Substitutions in a minibinder against DNA polymerase III subunit chi

The target was DNA polymerase III subunit chi from Haemophilus influenzae.

Target sequence: MAKTAQFYILTENCTLTVEEIACNLAASIWRSGKKVLISCESEAQALEIDERLWQRDPNEFVPHNLSGEATQYPTPIEISWLGKRNLQRRDLLINLQQEIPDFSHSFTQIIDFVPKDDALKTQARERYKQLRLQGWNLSTENVG

Starting minibinder sequence: SMTFIELAKEAFIDVYGKGPYLLEDMVSLFRAVAAQPEKLVKVFKGNPNVEVEVKDGIVRLRLNGGELYEIPEDEFKKEAFEMGQKLLKELLQ

Folding the sequences together gives this model.
Amino acid sequence: MAKTAQFYILTENCTLTVEEIACNLAASIWRSGKKVLISCESEAQALEIDERLWQRDPNEFVPHNLSGEATQYPTPIEISWLGKRNLQRRDLLINLQQEIPDFSHSFTQIIDFVPKDDALKTQARERYKQLRLQGWNLSTENVG
Amino acid sequence: SMTFIELAKEAFIDVYGKGPYLLEDMVSLFRAVAAQPEKLVKVFKGNPNVEVEVKDGIVRLRLNGGELYEIPEDEFKKEAFEMGQKLLKELLQ
Repeated sequence: MAKTAQFYILTENCTLTVEEIACNLAASIWRSGKKVLISCESEAQALEIDERLWQRDPNEFVPHNLSGEATQYPTPIEISWLGKRNLQRRDLLINLQQEIPDFSHSFTQIIDFVPKDDALKTQARERYKQLRLQGWNLSTENVG
Repeated sequence: SMTFIELAKEAFIDVYGKGPYLLEDMVSLFRAVAAQPEKLVKVFKGNPNVEVEVKDGIVRLRLNGGELYEIPEDEFKKEAFEMGQKLLKELLQ
């Protein structure tokens, strides 16, 4: 089964944050029938993603849950963070963690980001190299 | 007269009814709020025509400045679950 990883490169002209882009992508992807995991570095980032999805568009409902919620009736979008994730299988990983999560091998699709900050760019390039060495089919797209 | 859950459904349609997946979205809503009633506040946050409060075991809702509806939280959970199941059956037909 082909494993694909798409990196979104935030250009200097980009006015959106990684969190905003992740929310927009999750909102567009879940209706295609894919179960999405947004993997955050921290609980604080997960709570920010959660709040953004609740208030993103006053006319568009985006079903979602934080890890620890909705264990019986999961939504199509789960928001996790380091050390906290529900057991349900997901199809597409939106990665906001500094390192590729160990559970990434169970996904067939990964979305990742290359932020503007030089130190964060270096970390993103290391994630890209890691995924290439693991046999993922990689692609990039500029945002901005 | 309208029940609390019927008003909650009407409020959701009023705010989110323009979307292409209304029935699916309502199933998701009622499943979520049956599990965690506090999410009803989050669903309508930022919408000036819907006033929602979950406090001291009571769920309160007012739509478009109308009559204030109140329901015990445990009764709300039961009614929200039942509405979600009803809508799910409709979705699957």

All structures and effects on binding described here came from computation, and none was measured.

Round 1 changed the starting binder from G to L at position 19, Y to Q at position 21 and D to L at position 25. Predicted binding was greatly reduced. Originally, the binder's D25 formed a salt bridge with target R31 and lay against target F61, its Y21 also touched target R31, and its G19 had no steady partner. The variant could not be placed confidently on the target, so its contacts were unknown. Losing the charge pair or the loop's flexible glycine may have mattered. The start remained the working design.

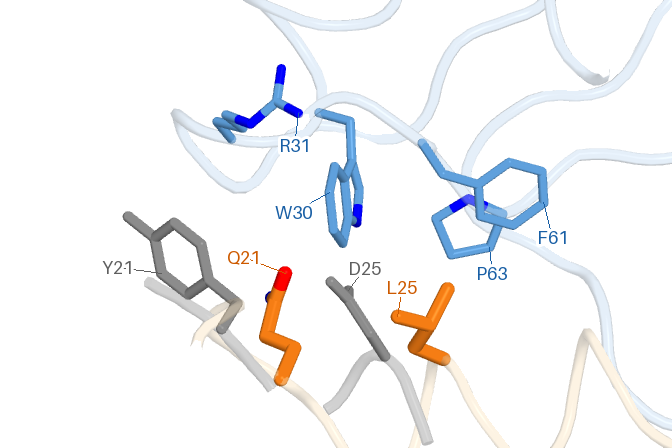
D to L at position 25 and Y to Q at position 21, with old side chains gray, new ones orange, and target W30, R31, F61 and P63 blue. In every panel, a dashed line is a polar contact in that particular model; some don't hold up in repeat predictions, and the text doesn't count them.

Round 2 substituted S to Y at position 28 and A to I at position 32, and the variant was predicted to bind far more tightly. On the binder's second helix, serine had reached only target P63, and alanine had made no lasting contact. Tyrosine now spread across target W30, P63 and P76, while isoleucine met P63 and T75. The larger side chains probably buried a nonpolar patch that the small ones had left open, though their shares could not be separated. Both were carried forward.

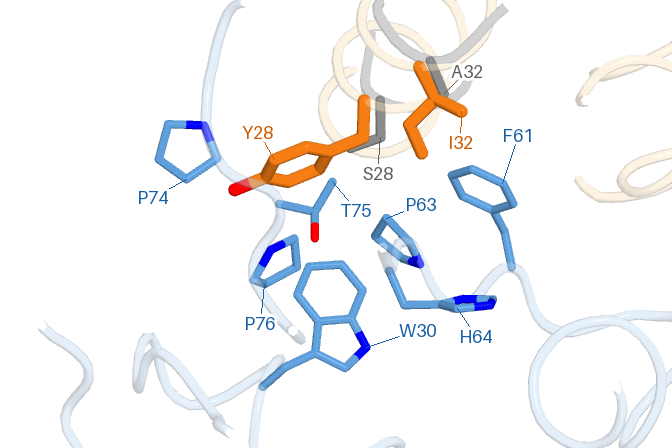
S to Y at position 28 and A to I at position 32, beside target W30, P63, T75 and P76.

In round 3, V to T at position 15, K to R at position 39 and V to N at position 43 reduced predicted binding. Threonine, like valine, only grazed target P58 and N59. Arginine kept lysine's salt bridge to target E69, added one to D50 and touched W54. Asparagine still lay against target W54, but a polar amide may have suited that ring less well than valine had. The binder's K45 also lost its salt bridge to target E51. None of the substitutions was kept.

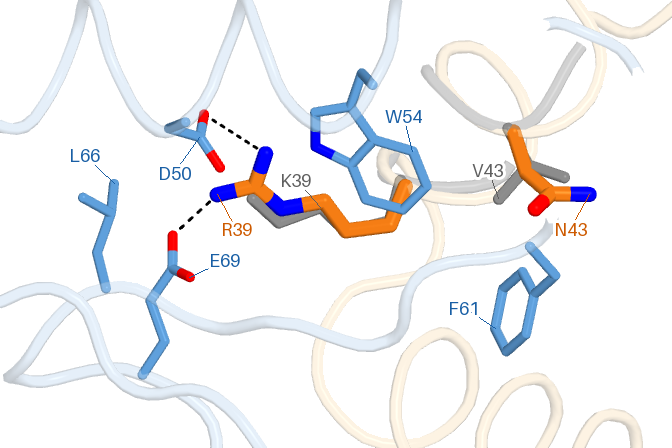
K to R at position 39 and V to N at position 43, with target D50, W54, F61 and E69.

Round 4 combined V to S at position 15, R to F at position 31 and K to M at position 45. Predicted binding improved. Position 15 stayed at the fringe of the interface. On the second helix, phenylalanine touched target Q72 as well as Y73, which arginine had already reached. On the third, methionine traded lysine's salt bridge with target E51 for packing against W54 and Q55. Better nonpolar cover of the target's aromatic rings was a plausible reason for the joint gain, and all three entered the working design.

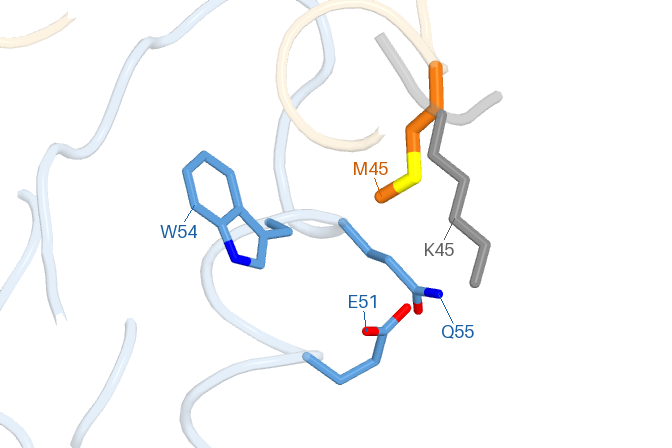
K to M at position 45, near target E51, W54 and Q55.

Round 5, Q to N at position 36, left predicted binding essentially unchanged. The shorter amide in this binder loop kept the hydrogen bond to the backbone of target A70 but no longer reached E69, suggesting that the latter contact added little. Glutamine stayed.

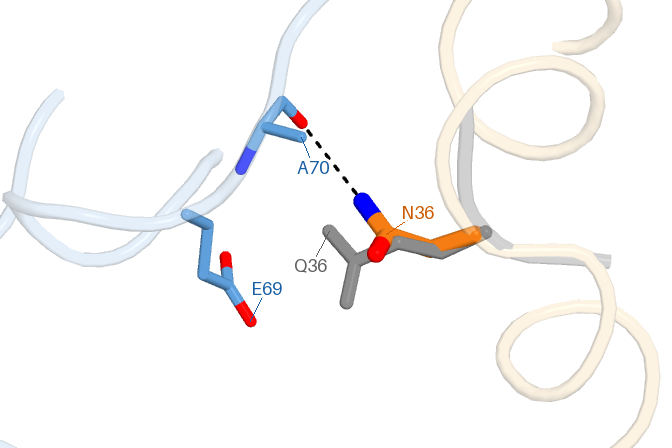
Q to N at position 36, beside target E69 and A70.

With F to L at position 12, Y to F at position 28 and I to M at position 32, the round 6 variant was predicted to bind more weakly. Leucine lost the contact with target F61. Phenylalanine at 28 stayed on target W30, P63, Y73 and P76 and gained F61, but gave up T75 and lacked the hydroxyl for a hydrogen bond to K35. Methionine shifted from target T75 toward W54 and F61. Uncovering target T75 may have contributed, and the working design stood.

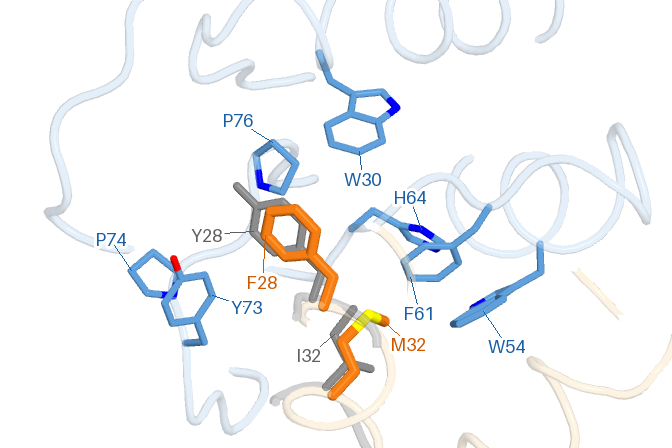
Y to F at position 28 and I to M at position 32, among target W30, W54, F61, Y73 and P76.

Round 7 brought Y to Q at position 21, I to V at position 32 and L to F at position 88, with predicted binding about the same. Each new side chain made only faint contact, where tyrosine had rested on target R31, isoleucine on P63 and T75, and leucine on Y73. New contacts, including binder P20 with target R31 and binder E24 with target W30, may have compensated. Nothing was carried forward.

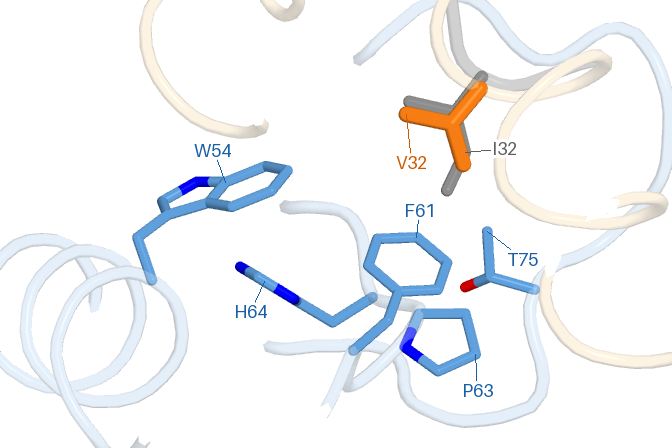
I to V at position 32, with target W54, F61, P63 and T75.

Round 8 changed K to F at position 42, and the binder was predicted to bind worse. From the third helix, lysine had laid its hydrocarbon stem against target W54 while its charged tip paired with E51. Phenylalanine preserved only the packing, and nearby binder contacts with target T71 and Q72 were lost too. This single substitution suggested that a positive charge beside the acidic residue was worth more than an added ring. Lysine was retained.

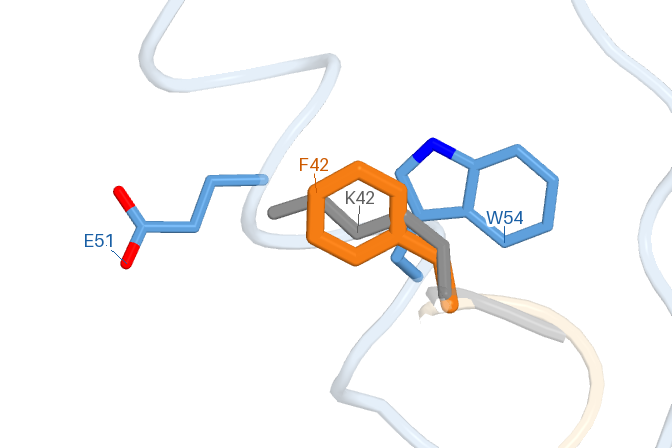
K to F at position 42, next to target E51 and W54.

Round 9 tested Y to W at position 16, Y to D at position 21 and Y to L at position 28. Predicted binding fell. Tryptophan exchanged target N59 for P58 while keeping E60 and F61, and aspartate turned the packing against target R31 into a salt bridge. Leucine held much of tyrosine's patch but lost target T75 and the hydrogen bond to K35, and binder I32 also left target T75. The resemblance to round 6 pointed toward position 28 without isolating it. The variant was set aside.

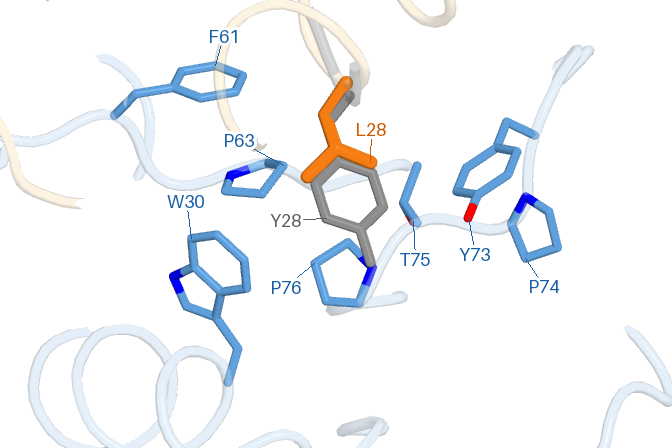
Y to L at position 28, among target W30, P63, Y73, T75 and P76.

In round 10, L to F at position 29 slightly improved predicted binding. Both side chains reached from the second helix to target F61, and with phenylalanine present, binder V43 touched that residue as well. The larger ring probably allowed somewhat closer packing around the target's own ring. This variant became the working design.

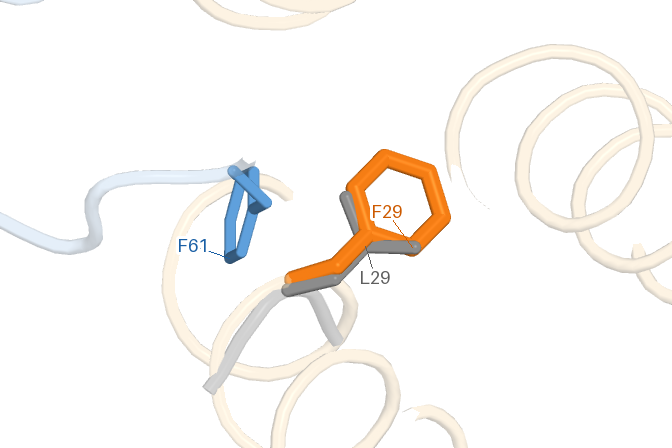
L to F at position 29, beside target F61.

Round 11, V to I at position 43, made no appreciable difference to predicted binding. Isoleucine lay against target W54 and F61 just as valine had, so the extra carbon apparently fitted without adding much. Valine stayed.

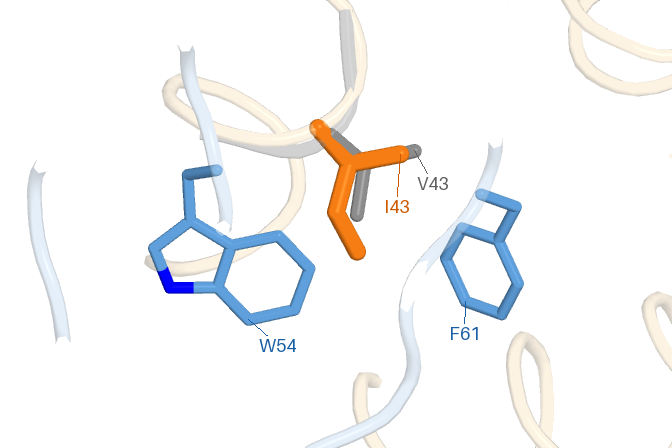
V to I at position 43, with target W54 and F61.

Round 12 made the F to L substitution at position 12 alone, and predicted binding was unchanged. This first-helix position again lost its contact with target F61, which other binder residues still covered. That hinted that positions 28 and 32 lay behind the decline in round 6, although the binder had since acquired F29. Leucine was not adopted.

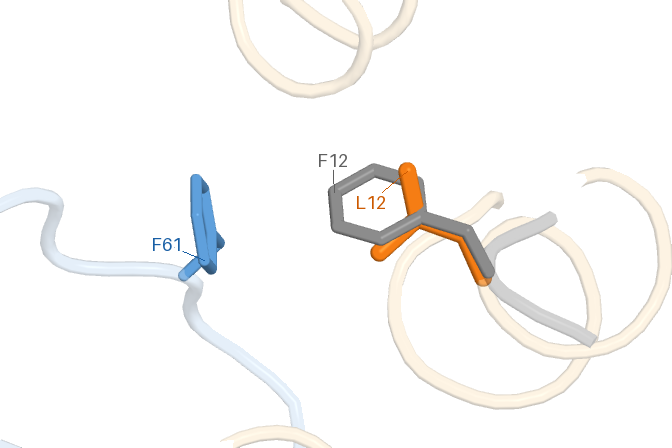
F to L at position 12, near target F61.

After L to F at position 88 in round 13, the binder was predicted to bind about as well as before. Either side chain reached target Y73 from the fourth helix, and an aromatic partner offered no evident advantage. The working design kept leucine.

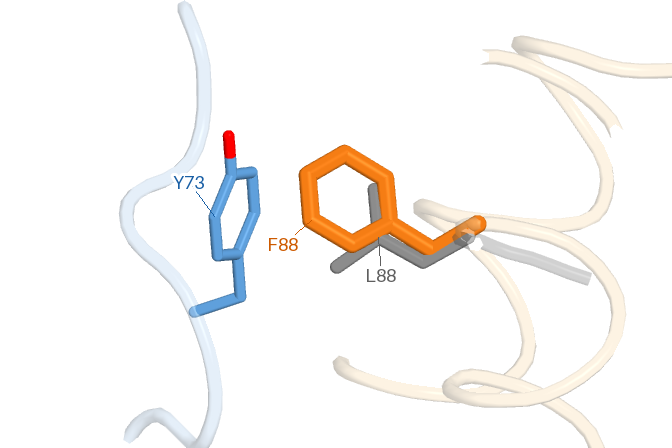
L to F at position 88, beside target Y73.

Round 14 combined G to S at position 19, F to Y at position 31 and Q to N at position 36. Predicted binding held steady. Serine brushed target R31, where glycine had lacked a steady contact. Tyrosine matched phenylalanine's packing against target Q72 and Y73, and asparagine kept the backbone hydrogen bond to A70 while losing E69. The ring and the amide seemed to do much the same jobs as before, and none of the substitutions was retained.

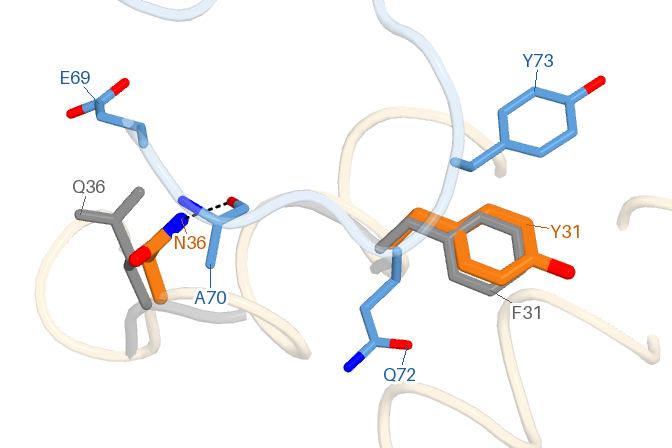
F to Y at position 31 and Q to N at position 36, with target E69, A70, Q72 and Y73.

In round 15, Y to L at position 16 and G to L at position 46 left predicted binding about level. Leucine at 16 preserved tyrosine's contacts with target N59, E60 and F61. Leucine at 46, in a binder loop, settled against target Q55 and P58, whereas glycine had only skimmed P58. Small losses elsewhere, at target T75 and F61, may have offset the added packing. The working design did not change.

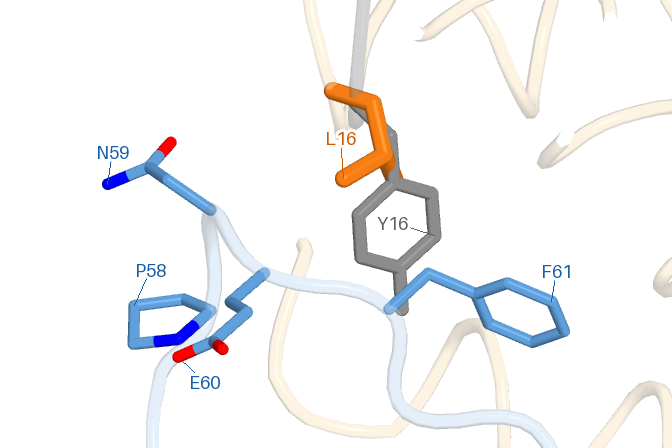
Y to L at position 16, along target P58, N59, E60 and F61.

Round 16 introduced K to H at position 39 and F to H at position 81, and the variant was predicted to bind slightly more weakly. Histidine at 39 touched target W54 but lost lysine's salt bridge to E69. Histidine at 81 kept the contact with target Q72 and added a hydrogen bond to it. Histidine is mostly uncharged at neutral pH, so the missing charge pair was one possible cause, as was the loss of the hydrogen bond from binder Q36 to target A70. Neither substitution was kept.

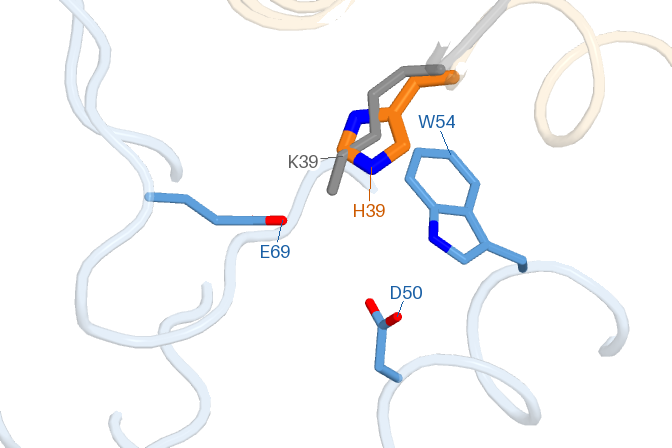
K to H at position 39, near target D50, W54 and E69.

Round 17 repeated Q to N at position 36, now in the binder carrying F29, and predicted binding was again unchanged. As in round 5, the hydrogen bond to the backbone of target A70 survived while the contact with E69 disappeared. Glutamine remained.

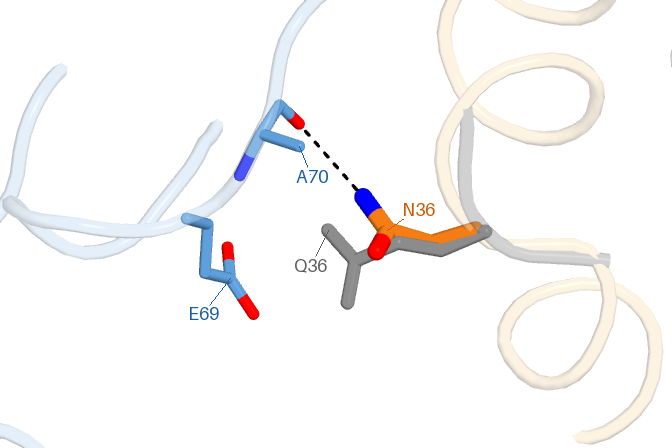
Q to N at position 36, with target E69 and A70.

Round 18 changed Y to A at position 16, with little effect on predicted binding. Tyrosine had stretched along target N59, E60 and F61, whereas alanine scarcely reached N59. A large side chain could evidently sit in the interface yet contribute little, although new contacts from binder Y28 and K39 may have absorbed some loss. The working design kept tyrosine.

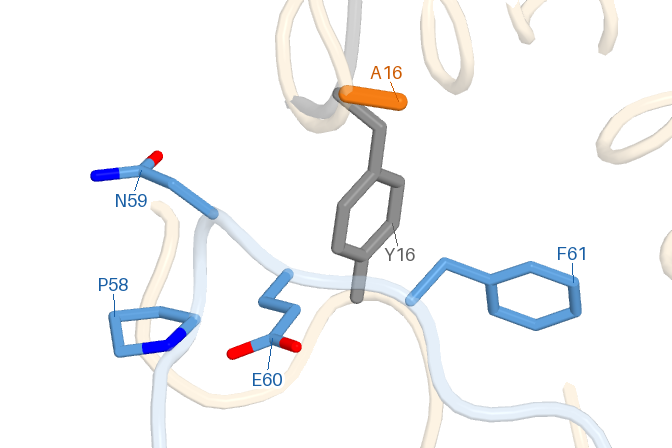
Y to A at position 16, beside target P58, N59, E60 and F61.

Round 19 paired Y to H at position 21 with G to Q at position 46, and the variant was predicted to bind about equally well. Histidine took over tyrosine's contact with target R31. Glutamine, reaching much farther than glycine, hydrogen-bonded to the backbone of target W54 and Q55 and rested against Q55 and P58. Those bonds may simply have replaced bonds to water. Neither substitution was carried forward.

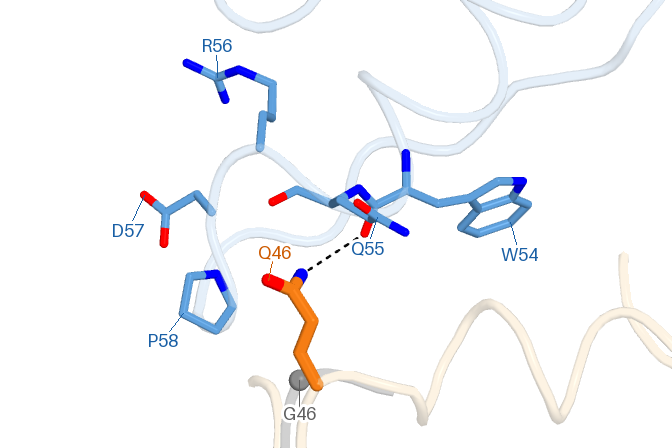
G to Q at position 46, near target W54, Q55 and P58.

The best design overall was the working design from round 10, which was predicted to bind far more tightly than the start and had a confidently modelled interface. It differed from the start by carrying S15, Y28, F29, F31, I32 and M45.

Final sequence: SMTFIELAKEAFIDSYGKGPYLLEDMVYFFFIVAAQPEKLVKVFMGNPNVEVEVKDGIVRLRLNGGELYEIPEDEFKKEAFEMGQKLLKELLQ

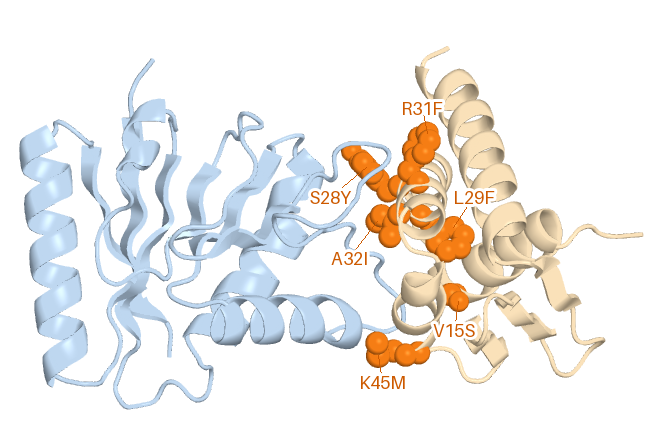
The whole final complex, with the target pale blue, the binder pale orange and the side chains that differ from the start as orange spheres.

The predictions chiefly favored large, mostly nonpolar side chains on the binder's second helix. Tyrosine at 28 and isoleucine at 32 together gave the largest gain, covering target W30, P63, T75 and P76, and phenylalanine at 29 added a little against target F61. An aromatic ring at 31, facing target Q72 and Y73, and methionine at 45, beside target Q55, were favored as part of a group. On the third helix, the preferred pattern was lysine at 42 for target E51 and W54, valine or isoleucine at 43 for target W54 and F61 and, less certainly, lysine at 39 for target E69.

The predictions argued against trading the binder's charge at 42 for a ring. On the weaker evidence of combined substitutions, they also disfavored replacing tyrosine at 28, putting a polar amide at 43, and placing leucines at 19 and 25, the latter at the cost of aspartate's salt bridge to target R31. Binder positions 12, 16, 21, 36, 46 and 88 each tolerated some change, and extra contacts there brought no predicted gain.